User: How does this nanobody sit on its target, 2-iminobutanoate/2-iminopropanoate deaminase?

Target: MNKHNKKTPVKTALFASKAPLEWAIVNNGTLYTAQIPIDDTGVVVAGGIEAQTRQTFNNLVHTLECAGESLDSVLQVLIYVTDREYLKTVNEVYAEYFSAPYPNRAAMVVAGLAREEILVEFVVYASATNAMIDSAAP

Starting nanobody: EVQLVESGGGLVQAGGSLRLSCAASGFDDPLVVYGWYRQAPGKQRVVVASIFDDDSTYYPDSVKGRFTISRDNAKNTVYLQMNSLKPEDTAVYYCAKYDVRKSRDRHWGQGTQVTVSS

Predicted starting complex, target first:
């Protein structure tokens, strides 16, 4: 079978989007995802940029686990914020979640994101060499 | 050394409830995730609940609204409250712990059997 040409969705527990998207896709050893600071009801979390950054990271960690991967599988992070002043807080939280060797990274200030209340979004590419989610036996 | 010990499993009729406990020792990591997983005979082990250090939780649709993960940091214990149990919930239930940065280094308990009869 021609597995290398197929999009494989990752099944996650993230709140289902009303937009036509998958939270994550795996193809040919690479995981593609975009993450926003929603809670388990699809609502953008309160608490400003720090709370939103933490929730975005936790959604990313959850998504990676569902794909059999971890933060150390992340190759590149594109950071989108709606205000340059947010980058200091984003960087502080970021440093809690990643350790060396760090992913490649770019950070951008944008006029807005898909929902007015969203202050931060990550677009993430990760290696996906553990294609099936299966817990190793103890 | 990290140790996780599950308890609270057993036999229950459909519609019933059970509360699983996971006693943890040797932990003091920041940014830790605890999870409950289950494995039915001949099936893959799958996650049924996760809780992060900020109390964010994740549940797959199959258990959402019926299962609740919680923790008591003073007792170093994680719980899974299982309500409205169905025969398809029959499985060995495992708790696990990992650092968010290194989820491949997951620490597992020994498992506890849950059997739901119709």
């Amino acid at each position: 079978m021609n597995k290398h040409n197929k999009k494989t969705p990752v099944k996650t527990a993230l709140f289902a989007s009303k937009a036509p998207l998958e939270w994550a896709i795996v193809n040919n050893g690479t995981l593609y995802t975009a993450q926003i600071p929603i809670d388990d009801t699809g609502v953008v979390v309160a608490g400003g940029i720090e709370a939103q950054t933490r929730q975005t990271f936790n959604n990313l960690v959850h998504t990676l686990e569902c794909a059999g991967e971890s933060l150390d599988s992340v190759l590149q992070v594109l950071i989108y914020v709606t205000d340059r002043e947010y980058l200091k807080t984003v960087n502080e939280v970021y440093a809690e979640y990643f350790s060396a060797p760090y992913p490649n990274r770019a950070a951008m200030v944008v006029a807005g994101l898909a929902r007015e209340e969203i202050l931060v979004e990550f677009v993430v590419y990760a290696s996906a060499t553990n294609a099936m989610i299966d817990s190793a036996a103890p | 050394e990290v140790q996780l010990v599950e308890s609270g499993g057993g036999l229950v009729q459909a519609g019933g409830s059970l509360r699983l406990s996971c006693a943890a020792s040797g932990f003091d990591d920041p940014l830790v995730v605890y999870g409950w997983y289950r494995q039915a005979p001949g099936k893959q082990r799958v996650v049924v609940a996760s809780i992060f250090d900020d109390d964010s939780t994740y549940y797959p649709d199959s258990v959402k609204g019926r299962f609740t993960i919680s923790r008591d940091n003073a007792k170093n214990t994680v719980y899974l409250q299982m309500n409205s149990l169905k025969p398809e919930d029959t499985a060995v239930y495992y708790c696990a712990k990992y650092d968010v940065r290194k989820s491949r280094d997951r620490h597992w308990g020994q498992g506890t059997q849950v059997t739901v009869s119709s």

Advisor: It lies across a largely helical surface. In CDR2, Y58 nestles against target L14, N59 and H62 and forms hydrogen bonds, while F52 covers target N58 and V61. In CDR3, V100 and R101 meet target Y97, and R104 pairs with target E69. Binder Y37, Y98 and R106 converge on target E65.

Numbering is sequential along each chain, with no antibody scheme. All structures and effects on binding are computed judgments of a modelled interface, not measurements.

User: What does S50N+Y59S+R101I do to the starting baseline?

Advisor: It is predicted to be strongly deleterious. Binder S50 and Y59 only graze the target, while R101 rests on target Y97. The variant cannot be placed reliably, so the cause is unclear.

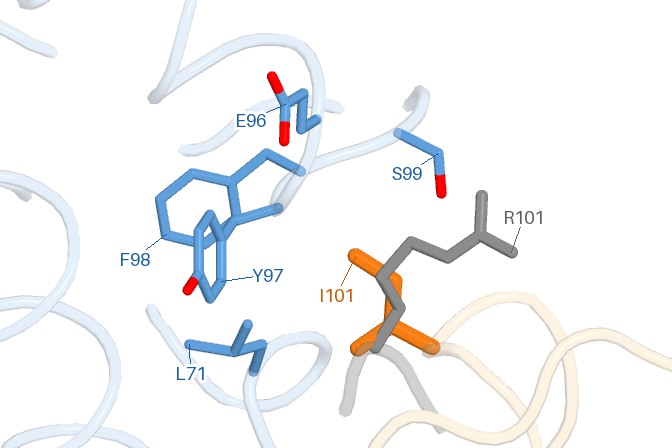
R101I is overlaid on the baseline pose near target E96 and Y97, with the old side chain gray, the new one orange and target residues blue. In every panel, a dashed line is a polar contact in that particular model; a bond that most other predictions lack is treated as absent in the text.

User: And D54Q+Y58F?

Advisor: This pair is expected to hurt badly. Binder D54 hydrogen-bonds to target N58, and Y58 to target Q55, N58 and N59. Losing the tyrosine hydroxyl may matter, but no dependable pose emerges to confirm it.

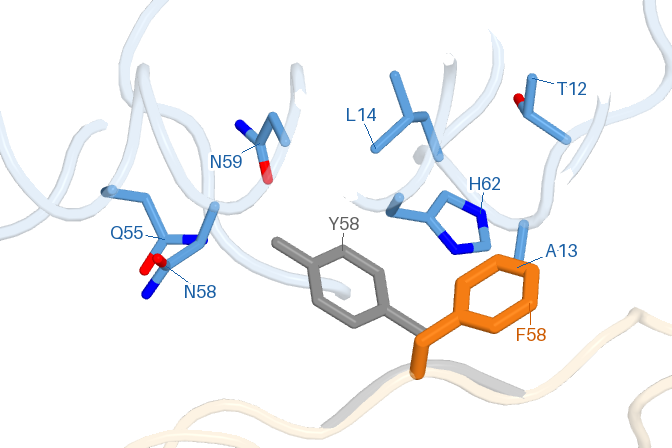
Y58F is overlaid on the baseline pose beside target Q55, N58 and N59.

User: What about Y58F+R101K?

Advisor: Again the prediction is strongly deleterious, with no trustworthy placement. Lysine keeps the positive charge, so suspicion falls on the missing hydroxyl.

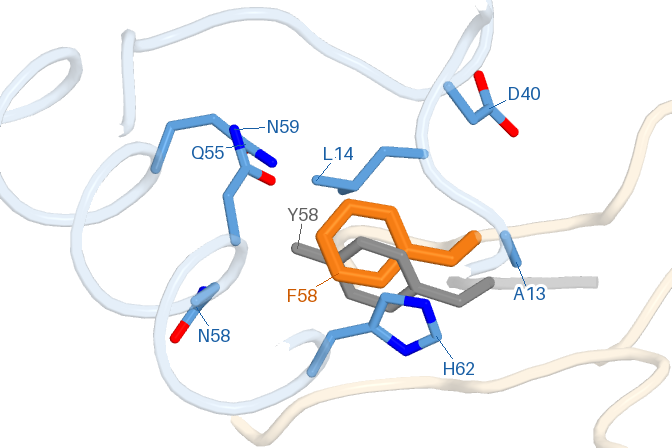
Y58F appears with target L14, N59 and H62.

User: How does L31I+Y98W+S103F fare?

Advisor: It is expected to hurt severely. Binder L31 touches target E96, Y98 hydrogen-bonds to target E65, and S103 skims target E69 and S70. Larger rings might crowd this polar patch, though the new pose is uncertain.

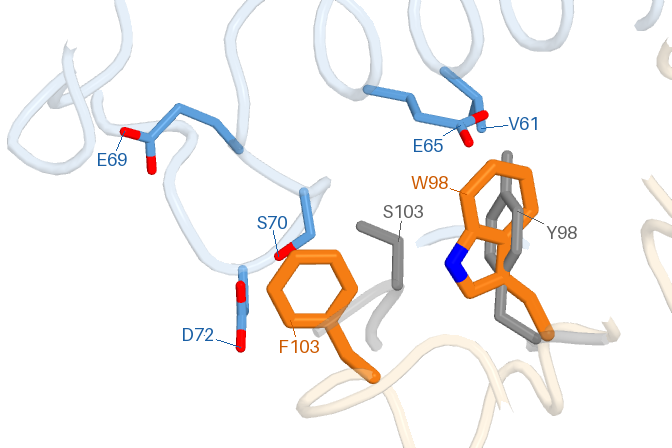
S103F and Y98W are overlaid on the baseline pose near target E65, E69 and S70.

User: And F52L+R101E?

Advisor: The variant is predicted to be highly deleterious and has no credible pose. It removes the ring lying on target V61 and puts an acid near target E96, either of which could be responsible.

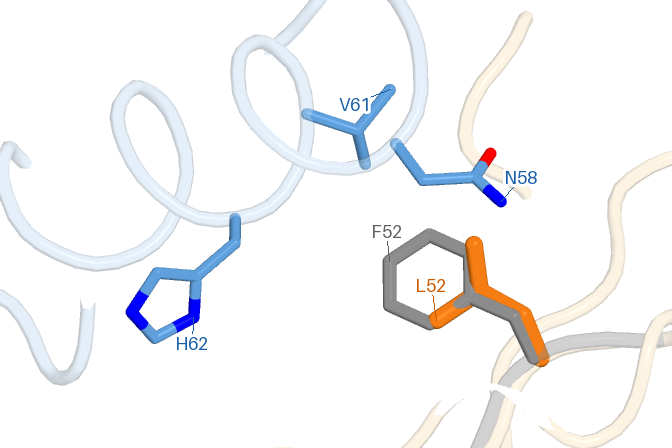
F52L is overlaid on the baseline pose against target N58, V61 and H62.

User: What happens with T57H+Y58Q+R104L?

Advisor: These substitutions are expected to hurt greatly. Binder T57 hardly reaches target D40, but the other changes remove the Y58 ring and the charge that pairs with target E69. The new contacts cannot be established.

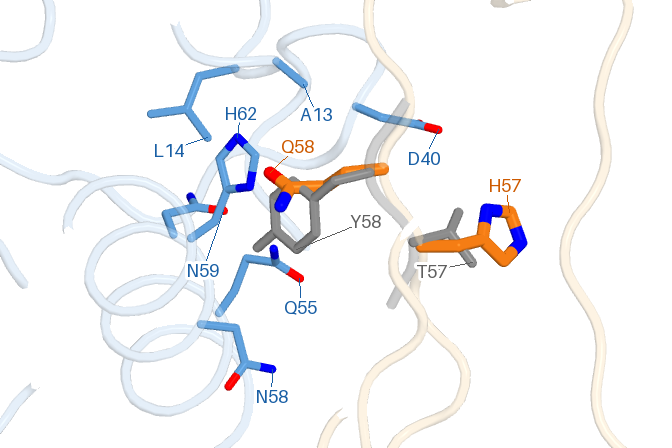
Y58Q and T57H are overlaid on the baseline pose near target D40, N59 and H62.

User: What about R101K+R106K?

Advisor: It is predicted to be strongly beneficial and becomes the baseline. K101 still rests on target Y97, and K106 keeps the salt bridge to target E65 without arginine's packing. Both charges survive, but the contacts do not explain so large a gain.

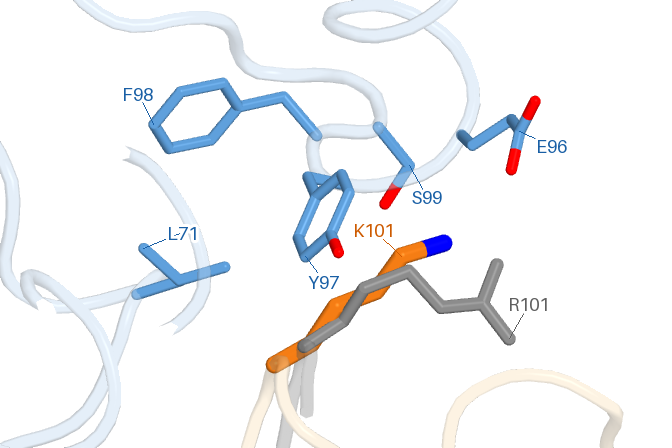
R101K appears beside target Y97 and S99.

User: And Y58H+Y98R+S103Y?

Advisor: The predicted effect is strongly deleterious, leaving no reliable pose. In the baseline, Y98 and S103 both press on target E65, and S103 hydrogen-bonds to the backbone of target E69. Disturbing these along with Y58 probably unsettles both CDR2 and CDR3.

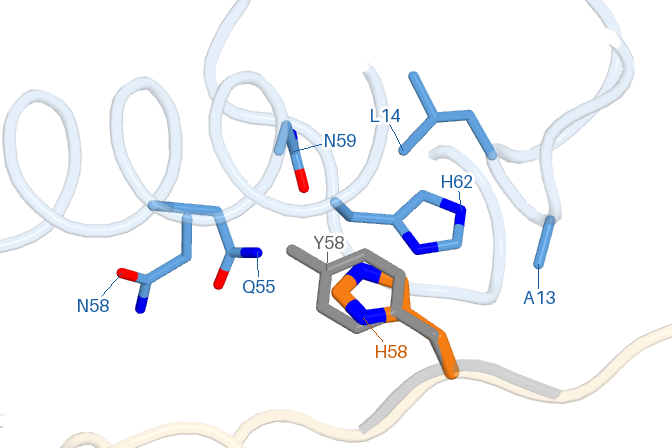
Y58H is overlaid on the baseline pose among target L14, N59 and H62.

User: How does S56L+K102T compare?

Advisor: It is predicted to be neutral, so the baseline stays. L56 lies more fully against target Q55 and N58, and T102 remains peripheral. K101 gains a hydrogen bond to target S99 while Y58 loses one to target Q55, so gains and losses may cancel.

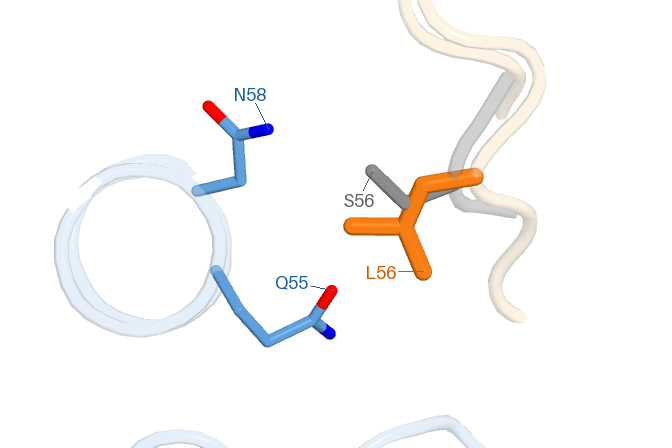
S56L is shown with target Q55 and N58.

User: What does L31K+F52N do?

Advisor: It is expected to hurt badly. The nanobody adopts another pose: K31 loses leucine's contacts with target E96 and Y97, and N52 leaves target N58 and V61 to brush target G47. Hydrophobic packing at one or both positions probably helps set the orientation.

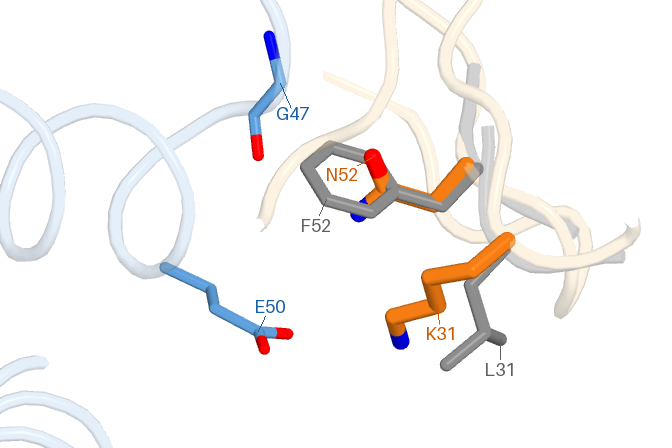
F52N and L31K are shown with target G47 and E50, with the old binder overlaid on the new pose.

User: And D54T+K101R+K102S?

Advisor: This combination is expected to help and becomes the baseline. T54 keeps the hydrogen bond to target N58 and adds packing against target R54. R101 stays on target Y97, and S102 only skims target S70. The added packing is a plausible cause, though it is not isolated.

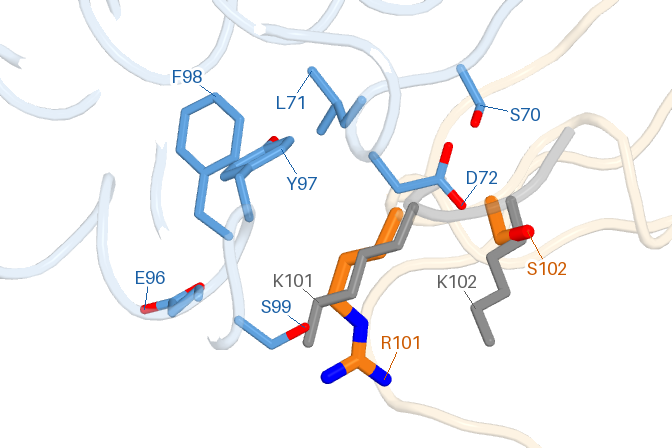
K101R and K102S appear near target S70, D72 and Y97.

User: What about Y58H+V100E+K106Y?

Advisor: It is predicted to be severely deleterious, with no convincing placement. Besides replacing Y58, it puts a charge where valine meets target V61 and Y97, and removes the salt-bridge partner of target E65. Each could be costly.

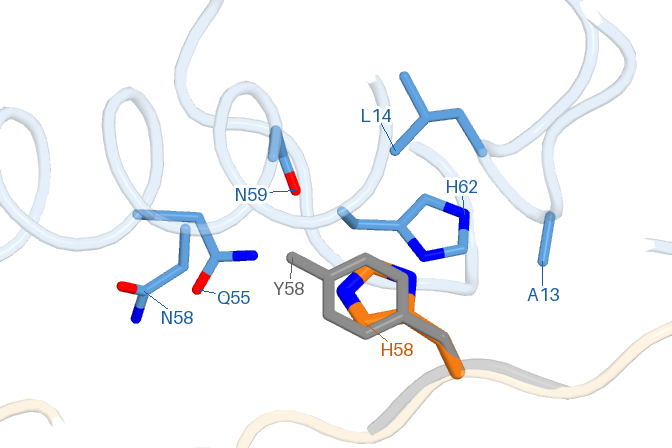
Y58H is overlaid on the baseline pose near target N58, N59 and H62.

User: How does S56W+S103N fare?

Advisor: The pair is expected to hurt greatly. W56 trades a hydrogen bond to target Q55 for packing on target A13, L14, D40 and H62. N103 moves from target E65 and E69 to target G68 and S70. Meanwhile, binder T57, Y58 and R104 lose hydrogen bonds, suggesting that the new contacts displace a better arrangement.

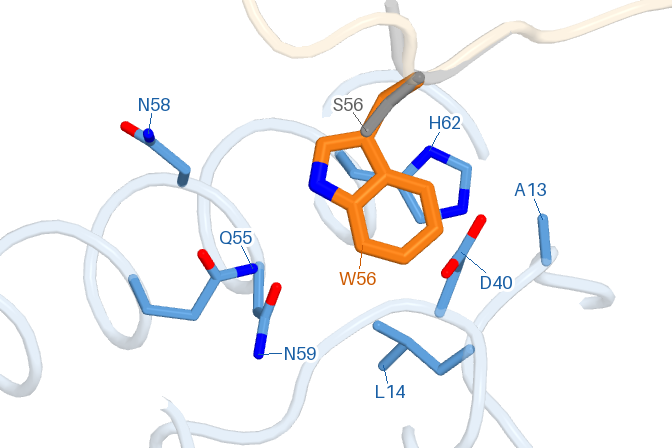
S56W is shown near target L14, D40 and H62, with the old binder overlaid on the new pose.

User: And L31I+T54D?

Advisor: That is predicted to be deleterious. I31 retains contact with target E96 and Y97, while D54 keeps the hydrogen bond to target N58 but loses the packing on target R54. This fits a preference for threonine over aspartate, although isoleucine's shape could also contribute.

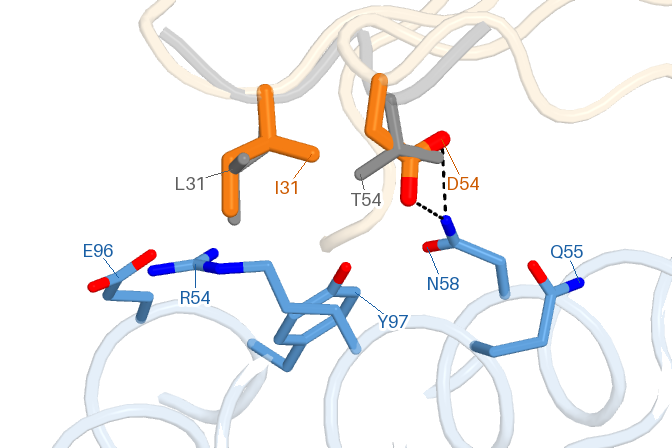
L31I and T54D appear with target R54, N58, E96 and Y97.

User: What happens with Y58F+Y98E+K106R?

Advisor: A strongly deleterious effect is predicted. F58 still lies against target L14 and H62 but makes no hydrogen bonds. E98 replaces a hydrogen bond to target E65 with a nearby negative charge, which probably repels it. R106 preserves its salt bridge, but R104 loses the one to target E69.

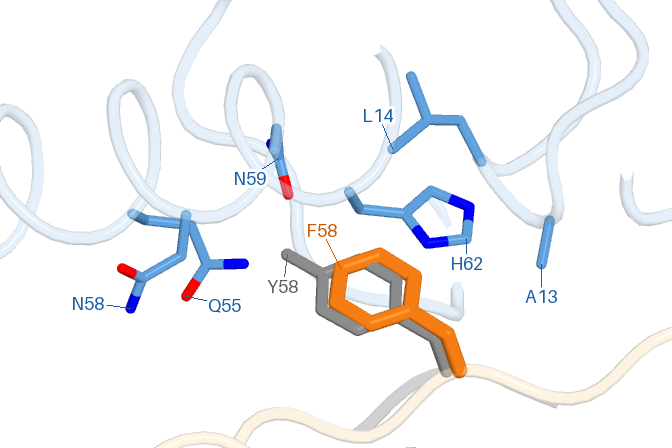
Y58F is shown beside target A13, L14 and H62.

User: And F52T+V100M+R101L?

Advisor: It is expected to hurt severely. The replaced side chains together cover target N58, V61 and Y97. Reshaping them may spoil that fit, but the pose is too uncertain to tell.

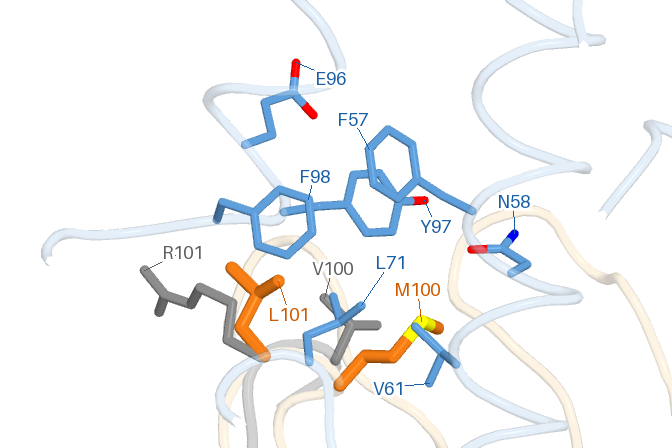
V100M and R101L are overlaid on the baseline pose near target V61 and Y97.

User: What does P30R+T54N do?

Advisor: It is predicted to be beneficial and becomes the baseline. Where proline makes no lasting contact, R30 forms a salt bridge with target E96, despite sitting near the positive target R54. N54 gives up packing on target R54 but hydrogen-bonds to both target Q55 and N58. F52 also reaches target H62, while Y98 loses its hydrogen bond to target E65. Either substitution could drive the gain.

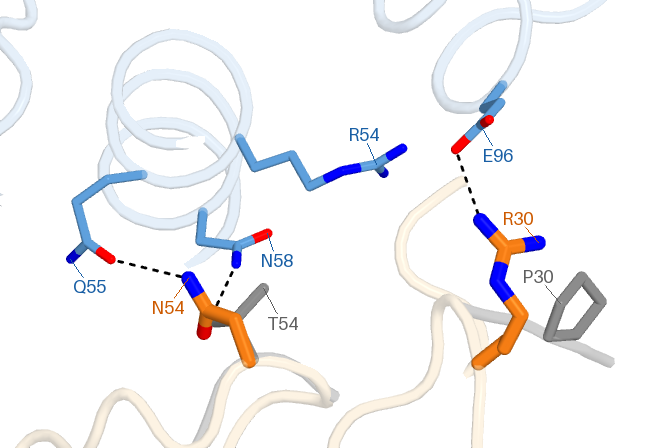
T54N and P30R appear with target R54, Q55, N58 and E96.

User: And N54D+Y58F?

Advisor: This variant is expected to hurt. D54 holds target N58 but loses target Q55, as does binder S56. F58 stays packed yet lacks tyrosine's hydrogen bonds to target N58 and N59. The thinner polar network probably explains the decline.

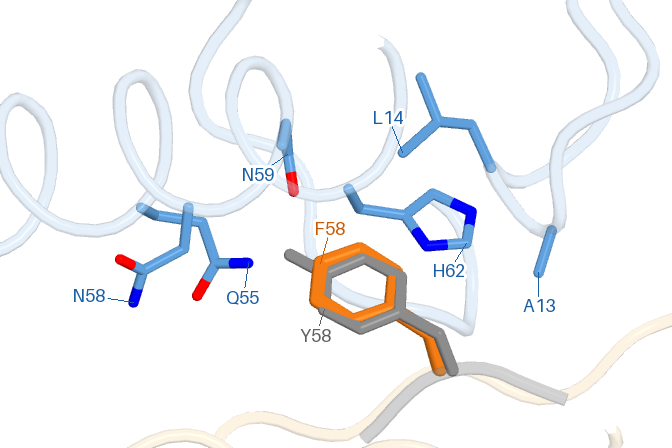
Y58F is shown among target L14, N58, N59 and H62.

User: Which design ranks best, and what does this target want?

Advisor: The best carries P30R+D54N+K102S+R106K relative to the start. Together these are predicted to be strongly beneficial, with a confidently modelled interface.

Best design: EVQLVESGGGLVQAGGSLRLSCAASGFDDRLVVYGWYRQAPGKQRVVVASIFDNDSTYYPDSVKGRFTISRDNAKNTVYLQMNSLKPEDTAVYYCAKYDVRSSRDKHWGQGTQVTVSS

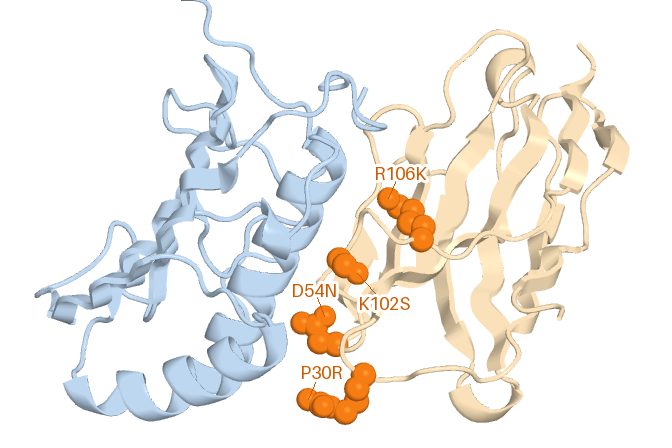
The final complex shows the target in pale blue and the binder in pale orange, with side chains that differ from the start as orange spheres.

In CDR2, the predictions favor tyrosine at binder position 58, combining ring packing on target L14 and H62 with hydrogen bonds to target N58 and N59. Every variant replacing it ranks lower, though none changes it alone. They also favor F52 over target V61, a neutral hydrogen-bonding residue at position 54, and compact polar residues at 56, 57 and 103.

Elsewhere, they favor hydrophobic L31 and V100 against target Y97, where arginine or lysine at binder position 101 also fits. Positive side chains suit the target's acids: R30 for target E96, R104 for target E69 and D72, and K106 for target E65, supported by binder Y37 and Y98.

Judging from combined substitutions, the predictions disfavor acids at binder positions 98, 100 and 101, bulky aromatics at 56 and 103, and loss of the F52 ring or the Y58 hydroxyl.